Interviewer: What surface does this binder cover?

Designer: A mostly helical patch, with some adjoining strand, on the ethyl tert-butyl ether degradation protein EthD from the Terrabacteria group. The binder is a nanobody. All structures and binding effects here are computed, not measured, and may be mistaken.

Interviewer: The target sequence is: MYRLTVLYPPPVDPDHFRTYYEEKHLPLARRLPNLRAMTYSLAVTGLARESPYFAIWAADFESAEVMQEALDSAVGRQLTADVPNYATGGALILHYPLHND

The starting nanobody is: QVQLQESGGGLVQAGGSLRLSCAASGTIIELSNMGWYRQAPGKQREWVAGIFILGETKYADFVKGRFTISRDNAKNTVFLQMNSLKPEDTAVYYCNRFVRGTREGDGPWGKGTQVTVSS

Predicted complex (target, then binder):
Amino acid sequence: MYRLTVLYPPPVDPDHFRTYYEEKHLPLARRLPNLRAMTYSLAVTGLARESPYFAIWAADFESAEVMQEALDSAVGRQLTADVPNYATGGALILHYPLHND
Amino acid sequence: QVQLQESGGGLVQAGGSLRLSCAASGTIIELSNMGWYRQAPGKQREWVAGIFILGETKYADFVKGRFTISRDNAKNTVFLQMNSLKPEDTAVYYCNRFVRGTREGDGPWGKGTQVTVSS
Repeated sequence: MYRLTVLYPPPVDPDHFRTYYEEKHLPLARRLPNLRAMTYSLAVTGLARESPYFAIWAADFESAEVMQEALDSAVGRQLTADVPNYATGGALILHYPLHND
Repeated sequence: QVQLQESGGGLVQAGGSLRLSCAASGTIIELSNMGWYRQAPGKQREWVAGIFILGETKYADFVKGRFTISRDNAKNTVFLQMNSLKPEDTAVYYCNRFVRGTREGDGPWGKGTQVTVSS
């Protein structure tokens, strides 16, 4: 399994982020080809200190190549272009293999 | 909306070097295949180099090791380092995103940046 993670720093307008993200962005994200799992939170908190992130999103794919094909798809390209419509604080993009335990 | 702004072109002697920049807004270049293209007068726009989502780079055969594509994801910017320039490299250079299989640019085109190589 291979995970794509997006961490969102606080946006200028958190209410717009929440509304736009859930109503516009996430319905599109659910259509990514070959998506194995998708999770998100708009309520990220720090355990011992304030979180530098407002929101987190993660998607799992069978492999890095499958993730790349998904991002290169029509849906993936729409998602990439849509991020600036709500993520005014930017986005930190991480991808990594998952190991079984 | 996606906007692409090319810069760094100019007049240079054959054998010289230039570094082109492509600043993107309205998209995240880290999540896209990004490419450089060029168009000489009276010719079709042609793919020069690409950097893929996972960081692999590929080059058109005519580049022959003279150019290097790179990106700075934090600045949302793509670069083309051009060395050992030849008069036949004279063209307007554009950046765009592309689909891996076709190499055709499919976002909006910027104004480009003129590269002129004199003998």

Numbering runs sequentially along each chain, without an antibody scheme. How do they meet?

Designer: In the binder's CDR1 loop, Ile28 rests on target Val83, Glu30 on target Ile93, and Leu31 on target Leu71, Thr80 and Ile93. In CDR2, Ile53 and Leu54 gather around target Gln68. Binder Asn33 and Arg100 hydrogen-bond to target Asp72, while CDR3's Arg97 and Asp106 meet target Arg77. Each step edits the best design so far, the incumbent.

Interviewer: Do T27S, E30R and R100S together make it a weaker binder?

Designer: Yes, much weaker by prediction. Binder Thr27 starts out grazing the target, alongside the contacts of Glu30 and Arg100. The variant cannot be placed reliably, so its contacts are unknown and no single edit takes the blame.

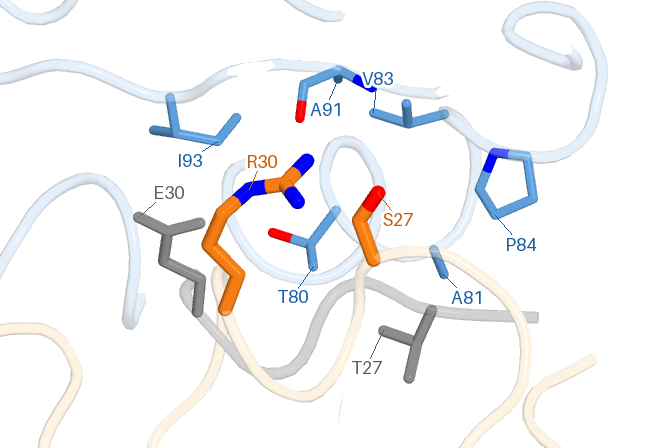
E30R and T27S overlaid on the earlier pose near target Thr80, Ala81 and Ile93, with old side chains gray, new ones orange and target residues blue. Dashes in these pictures mark polar contacts in a single prediction; only those that persist from model to model count as bonds in the text.

Interviewer: Will the target be bound less tightly after S32Q?

Designer: No, about equally tightly in the model. Binder Ser32 only brushes target Thr80, while the longer glutamine packs against it, as binder Ile28 now does. That brings no clear benefit, so the incumbent stays.

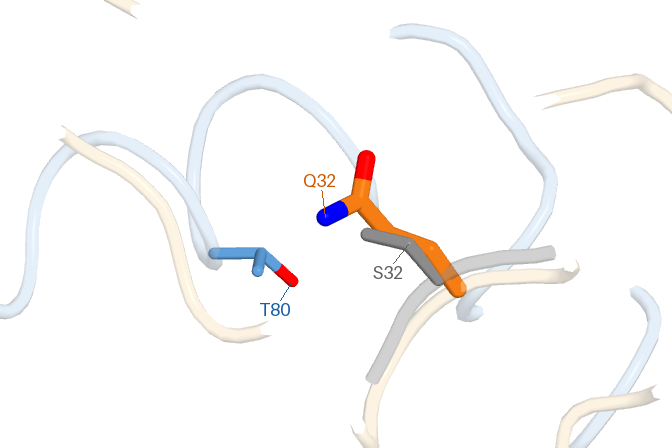
S32Q beside target Thr80.

Interviewer: True or false: the variant with E30D and L54F binds less tightly than the incumbent.

Designer: True, and the predicted loss is large. One edit shortens the side chain lying on target Ile93, and the other enlarges the one against target Ala64 and Gln68. Either might spoil the fit, but no dependable pose emerges to tell us.

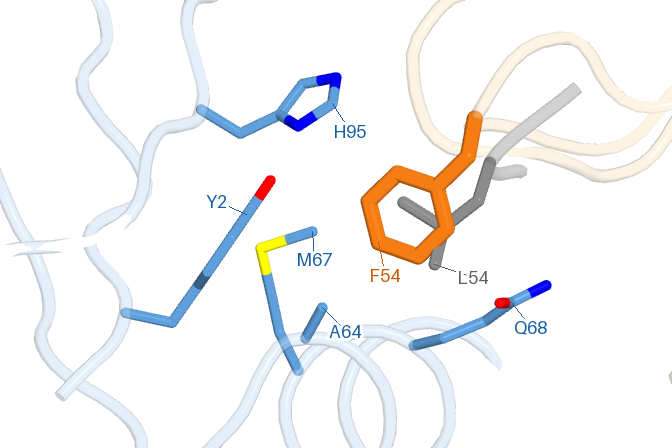
L54F near target Ala64, Met67, Gln68 and His95.

Interviewer: Does N33H weaken binding?

Designer: No, predicted binding is essentially unchanged. Binder Asn33's hydrogen bond to target Asp72 gives way to histidine packing against target Gln68 and Asp72, perhaps an even trade. Asparagine stays.

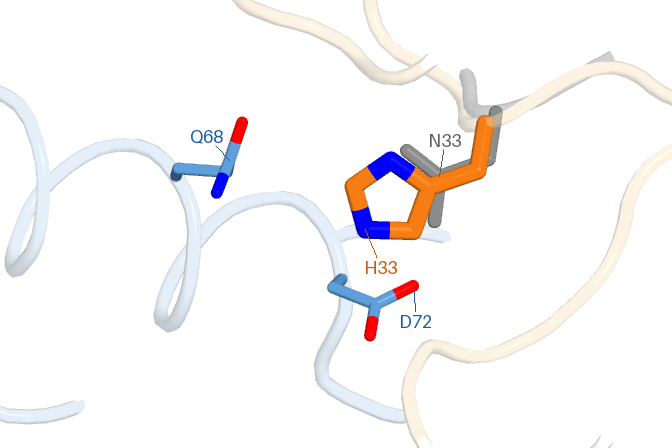
N33H beside target Gln68 and Asp72.

Interviewer: Will the target be held less tightly after F52L and R97Y?

Designer: No, more tightly by prediction, and this becomes the incumbent. Binder Arg97 puts a positive charge beside target Arg77, whereas tyrosine keeps the packing and plausibly removes the repulsion. In CDR2, position 52 only skims target Gln68 either way. Binder Thr27 also gains packing on target Ala81 and binder Asn33 on target Asp72, and binder Ile53 gains a backbone hydrogen bond to target Gln68. This step alone cannot divide the credit.

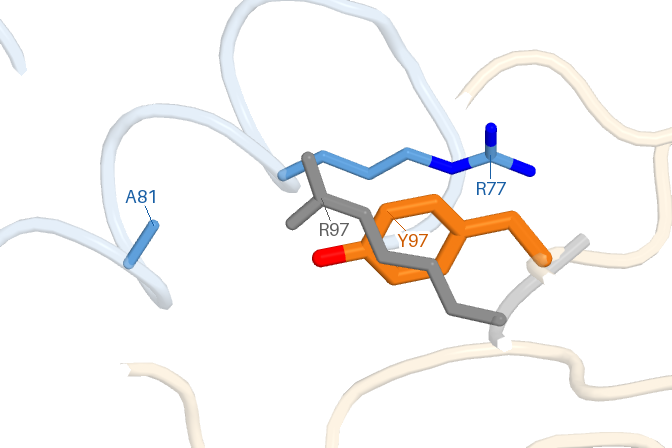
R97Y near target Arg77 and Ala81.

Interviewer: True or false: adding N33R and L52Q loosens binding.

Designer: True, the modelled binding is weaker, so neither is kept. Binder Arg33 replaces the asparagine's hydrogen bond to target Asp72 with a salt bridge and leans on target Gln68, which binder position 52 still hardly reaches. These contacts look favorable and don't explain the loss.

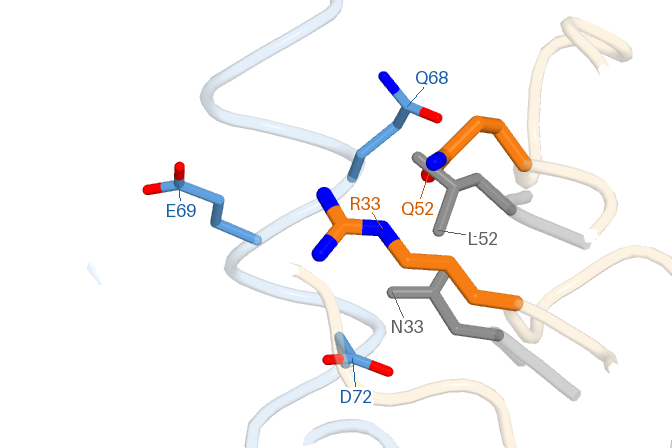
N33R and L52Q near target Gln68, Glu69 and Asp72.

Interviewer: Do N33L and V99Y make it a weaker binder?

Designer: Yes, it is predicted to be weaker, and both are dropped. Binder Tyr99 packs and hydrogen-bonds with target Arg77, which valine only grazes. But binder Leu33 lies against target Gln68 and Asp72 without asparagine's hydrogen bond. Covering a carboxylate with a greasy side chain may cost more than the tyrosine gains.

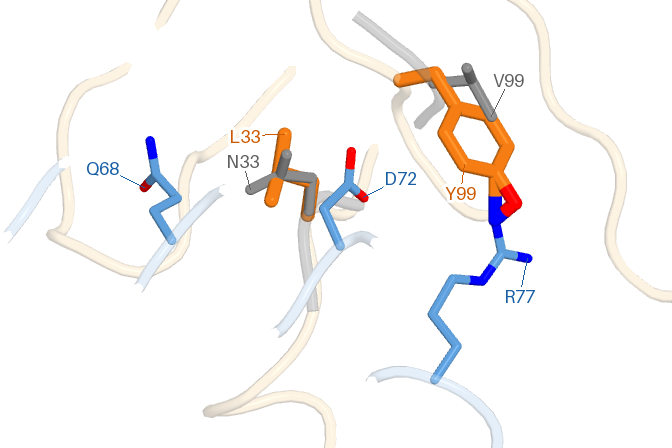
N33L and V99Y near target Gln68, Asp72 and Arg77.

Interviewer: Will the target be bound less tightly after Y97R?

Designer: Yes, less tightly in the model. The restored arginine makes only glancing contact with target Arg77 and Ala81, and the contacts recently gained by binder Thr27, Asn33 and Ile53 disappear. Because binder Leu52 remains, this isolates Tyr97 as useful, and it stays.

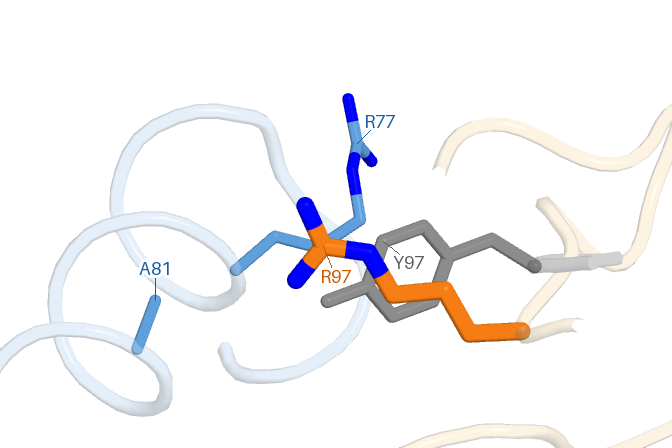
Y97R near target Arg77 and Ala81.

Interviewer: True or false: S32Q, made on this incumbent, weakens binding.

Designer: False; computed binding is roughly equal. Serine brushes target Thr80, and glutamine brushes both that and target Arg77, while binder Thr27 and Asn33 lose some packing. The edit is not carried forward from this step.

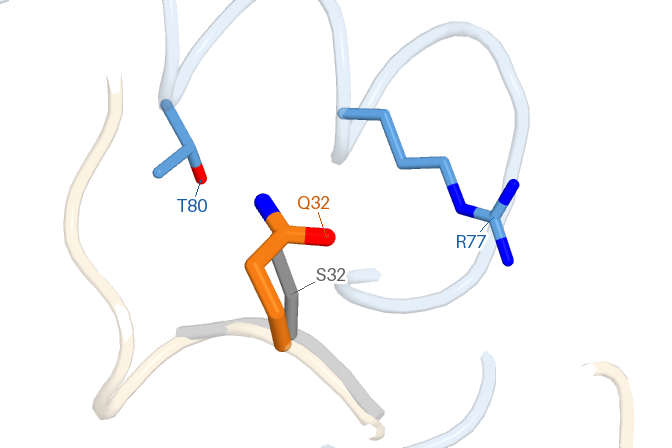
S32Q near target Arg77 and Thr80.

Interviewer: Does I53Y make the nanobody a weaker binder?

Designer: Yes, far weaker by prediction, so isoleucine stays. Binder Ile53 nestles against target Gln68 and Leu71, with a backbone hydrogen bond to the former. The variant has no trustworthy placement, perhaps because the ring is too bulky for that spot.

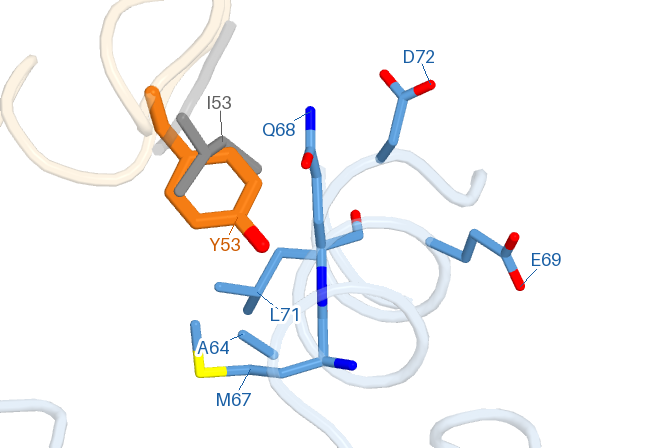
I53Y among target Gln68, Leu71 and Asp72.

Interviewer: Will the target be bound less tightly after S32Q, N33S and G101H?

Designer: No, much more tightly in the model, and all three enter the incumbent. Binder Ser33 holds target Asp72 through a backbone hydrogen bond as well as the side-chain kind asparagine makes, and binder Ile53 now packs on that aspartate too. Binder Gln32 touches the target only lightly, and position 101 has no steady contact before or after. The smaller serine may let the loop draw closer, though no variant tests it alone.

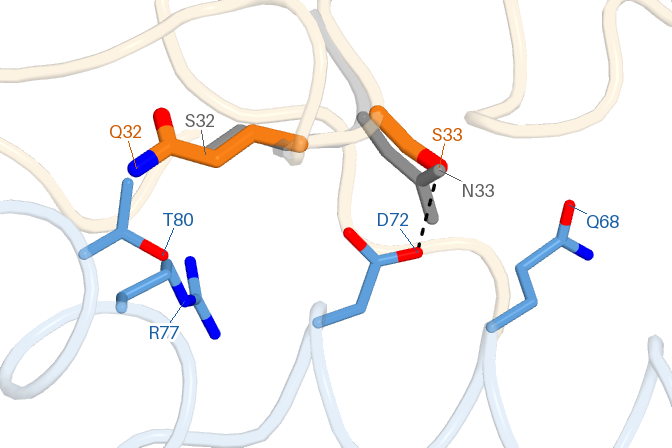
N33S and S32Q near target Gln68, Asp72, Arg77 and Thr80.

Interviewer: True or false: the variant with S33G, I53L and Y97R binds less tightly than the incumbent.

Designer: True, with a large predicted loss, so it is set aside. Binder Gly33 gives up the hydrogen bonds to target Asp72, and binder Leu53 no longer packs there. Binder Arg97 reaches that aspartate but again brings positive charge near target Arg77. Any of these could contribute.

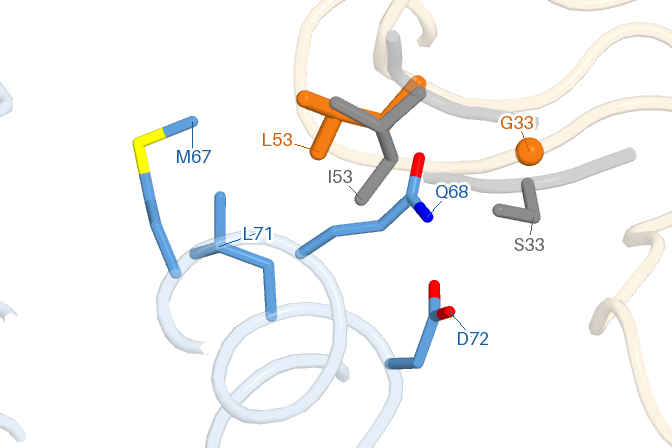
I53L and S33G near target Gln68, Leu71 and Asp72.

Interviewer: Does T27V weaken binding?

Designer: Yes, predicted binding falls sharply, and threonine stays. Binder Thr27 rests on target Ala81, while valine makes no lasting contact, although binder Gln32 gains a hydrogen bond to target Thr80. Swapping a hydroxyl for a methyl might reshape CDR1, but the contacts don't explain so large a drop.

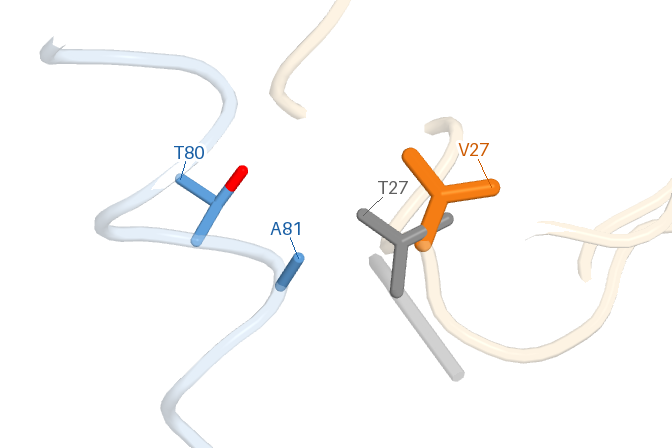
T27V near target Thr80 and Ala81.

Interviewer: Will the target be held less tightly after L31F, S33K and L52D?

Designer: Yes, far less tightly by prediction, and none is kept. No reliable complex emerges. Phenylalanine may crowd leucine's place among target Leu71, Thr80 and Ile93, lysine may disrupt serine's bonds to target Asp72, and aspartate replaces a leucine that by now packs on target Gln68. Their effects cannot be separated.

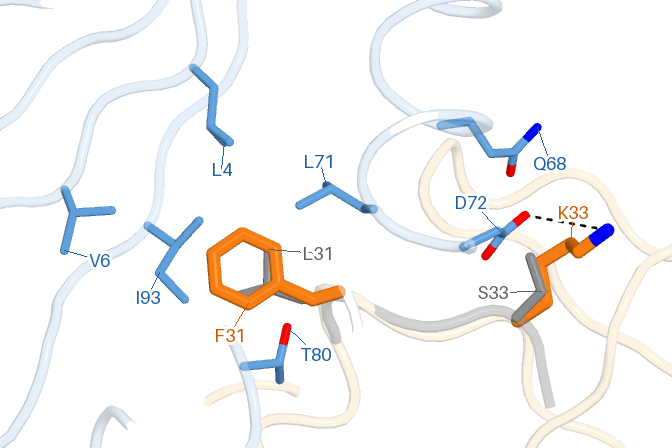
L31F and S33K near target Leu71, Asp72, Thr80 and Ile93.

Interviewer: True or false: L54I, Y97K and R100T together loosen binding.

Designer: True; modelled binding is much weaker, and the incumbent stands. Binder position 54 loses its packing on target Gln68, and position 97 loses target Arg77. Binder position 100 trades a salt bridge with target Glu69 for a hydrogen bond to target Asp72, whose backbone hydrogen bond with binder Ser33 also goes. The damage may well be shared.

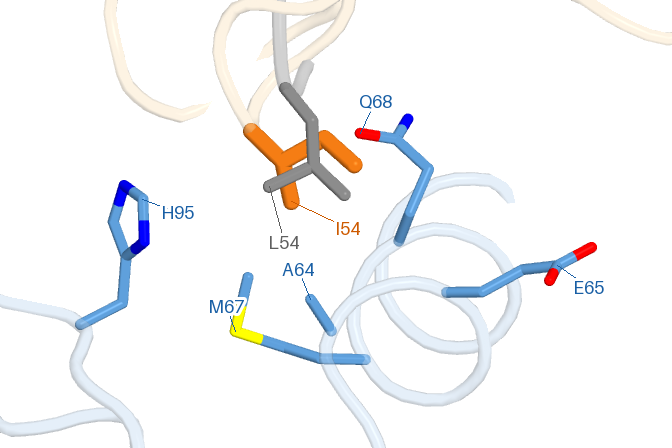
L54I near target Ala64, Met67 and Gln68.

Interviewer: Does V99N make it a weaker binder?

Designer: No, a stronger one by prediction, and the edit is kept. Valine and asparagine both merely graze target Arg77, but binder His101 gains a hydrogen bond to target Glu69. The benefit may be indirect, through the way CDR3 settles.

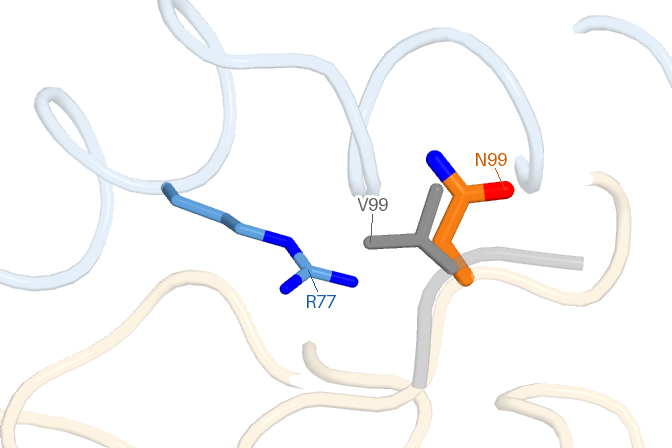
V99N beside target Arg77.

Interviewer: Which design comes out best overall?

Designer: The one carrying S32Q, N33S, F52L, R97Y, V99N and G101H. It is predicted to bind far better than the start, with a confidently modelled interface. Its sequence is: QVQLQESGGGLVQAGGSLRLSCAASGTIIELQSMGWYRQAPGKQREWVAGILILGETKYADFVKGRFTISRDNAKNTVFLQMNSLKPEDTAVYYCNYFNRHTREGDGPWGKGTQVTVSS

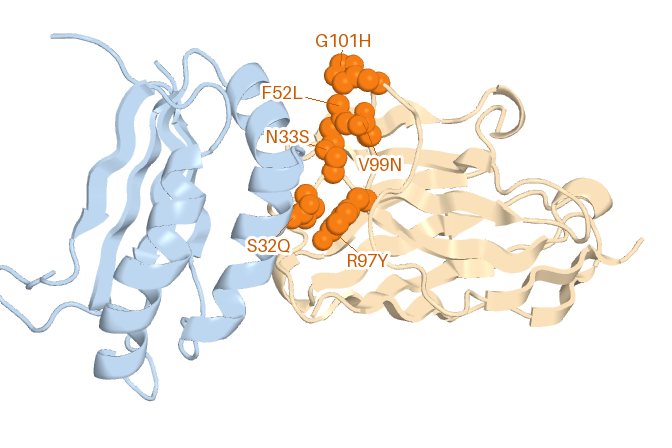
The whole final complex, with the target pale blue, the binder pale orange and side chains that differ from the start as orange spheres.

Interviewer: So what does this target want from a binder?

Designer: The predictions favor aliphatic packing from two loops: binder Ile28 and Leu31 over the patch of target Leu71, Thr80, Val83 and Ile93, and binder Leu52, Ile53 and Leu54 around target Gln68. They also favor threonine over valine at binder position 27.

The target's charges need partners that fit. Target Asp72 appears best served by a small hydrogen-bonding residue, binder Ser33. Target Arg77 takes neutral aromatic packing from binder Tyr97, a backbone hydrogen bond from binder Phe98 and a salt bridge from binder Asp106. Target Glu69 pairs with binder Arg100 and His101, apparently helped by binder Asn99.

On the binder, the predictions disfavor positive charge at 97 and tyrosine at 53. Phenylalanine at 31 or 54, replacements for Glu30 or Arg100, and arginine, lysine, leucine or glycine at 33 also appear only in losing designs, though always alongside other edits, so those warnings are less certain.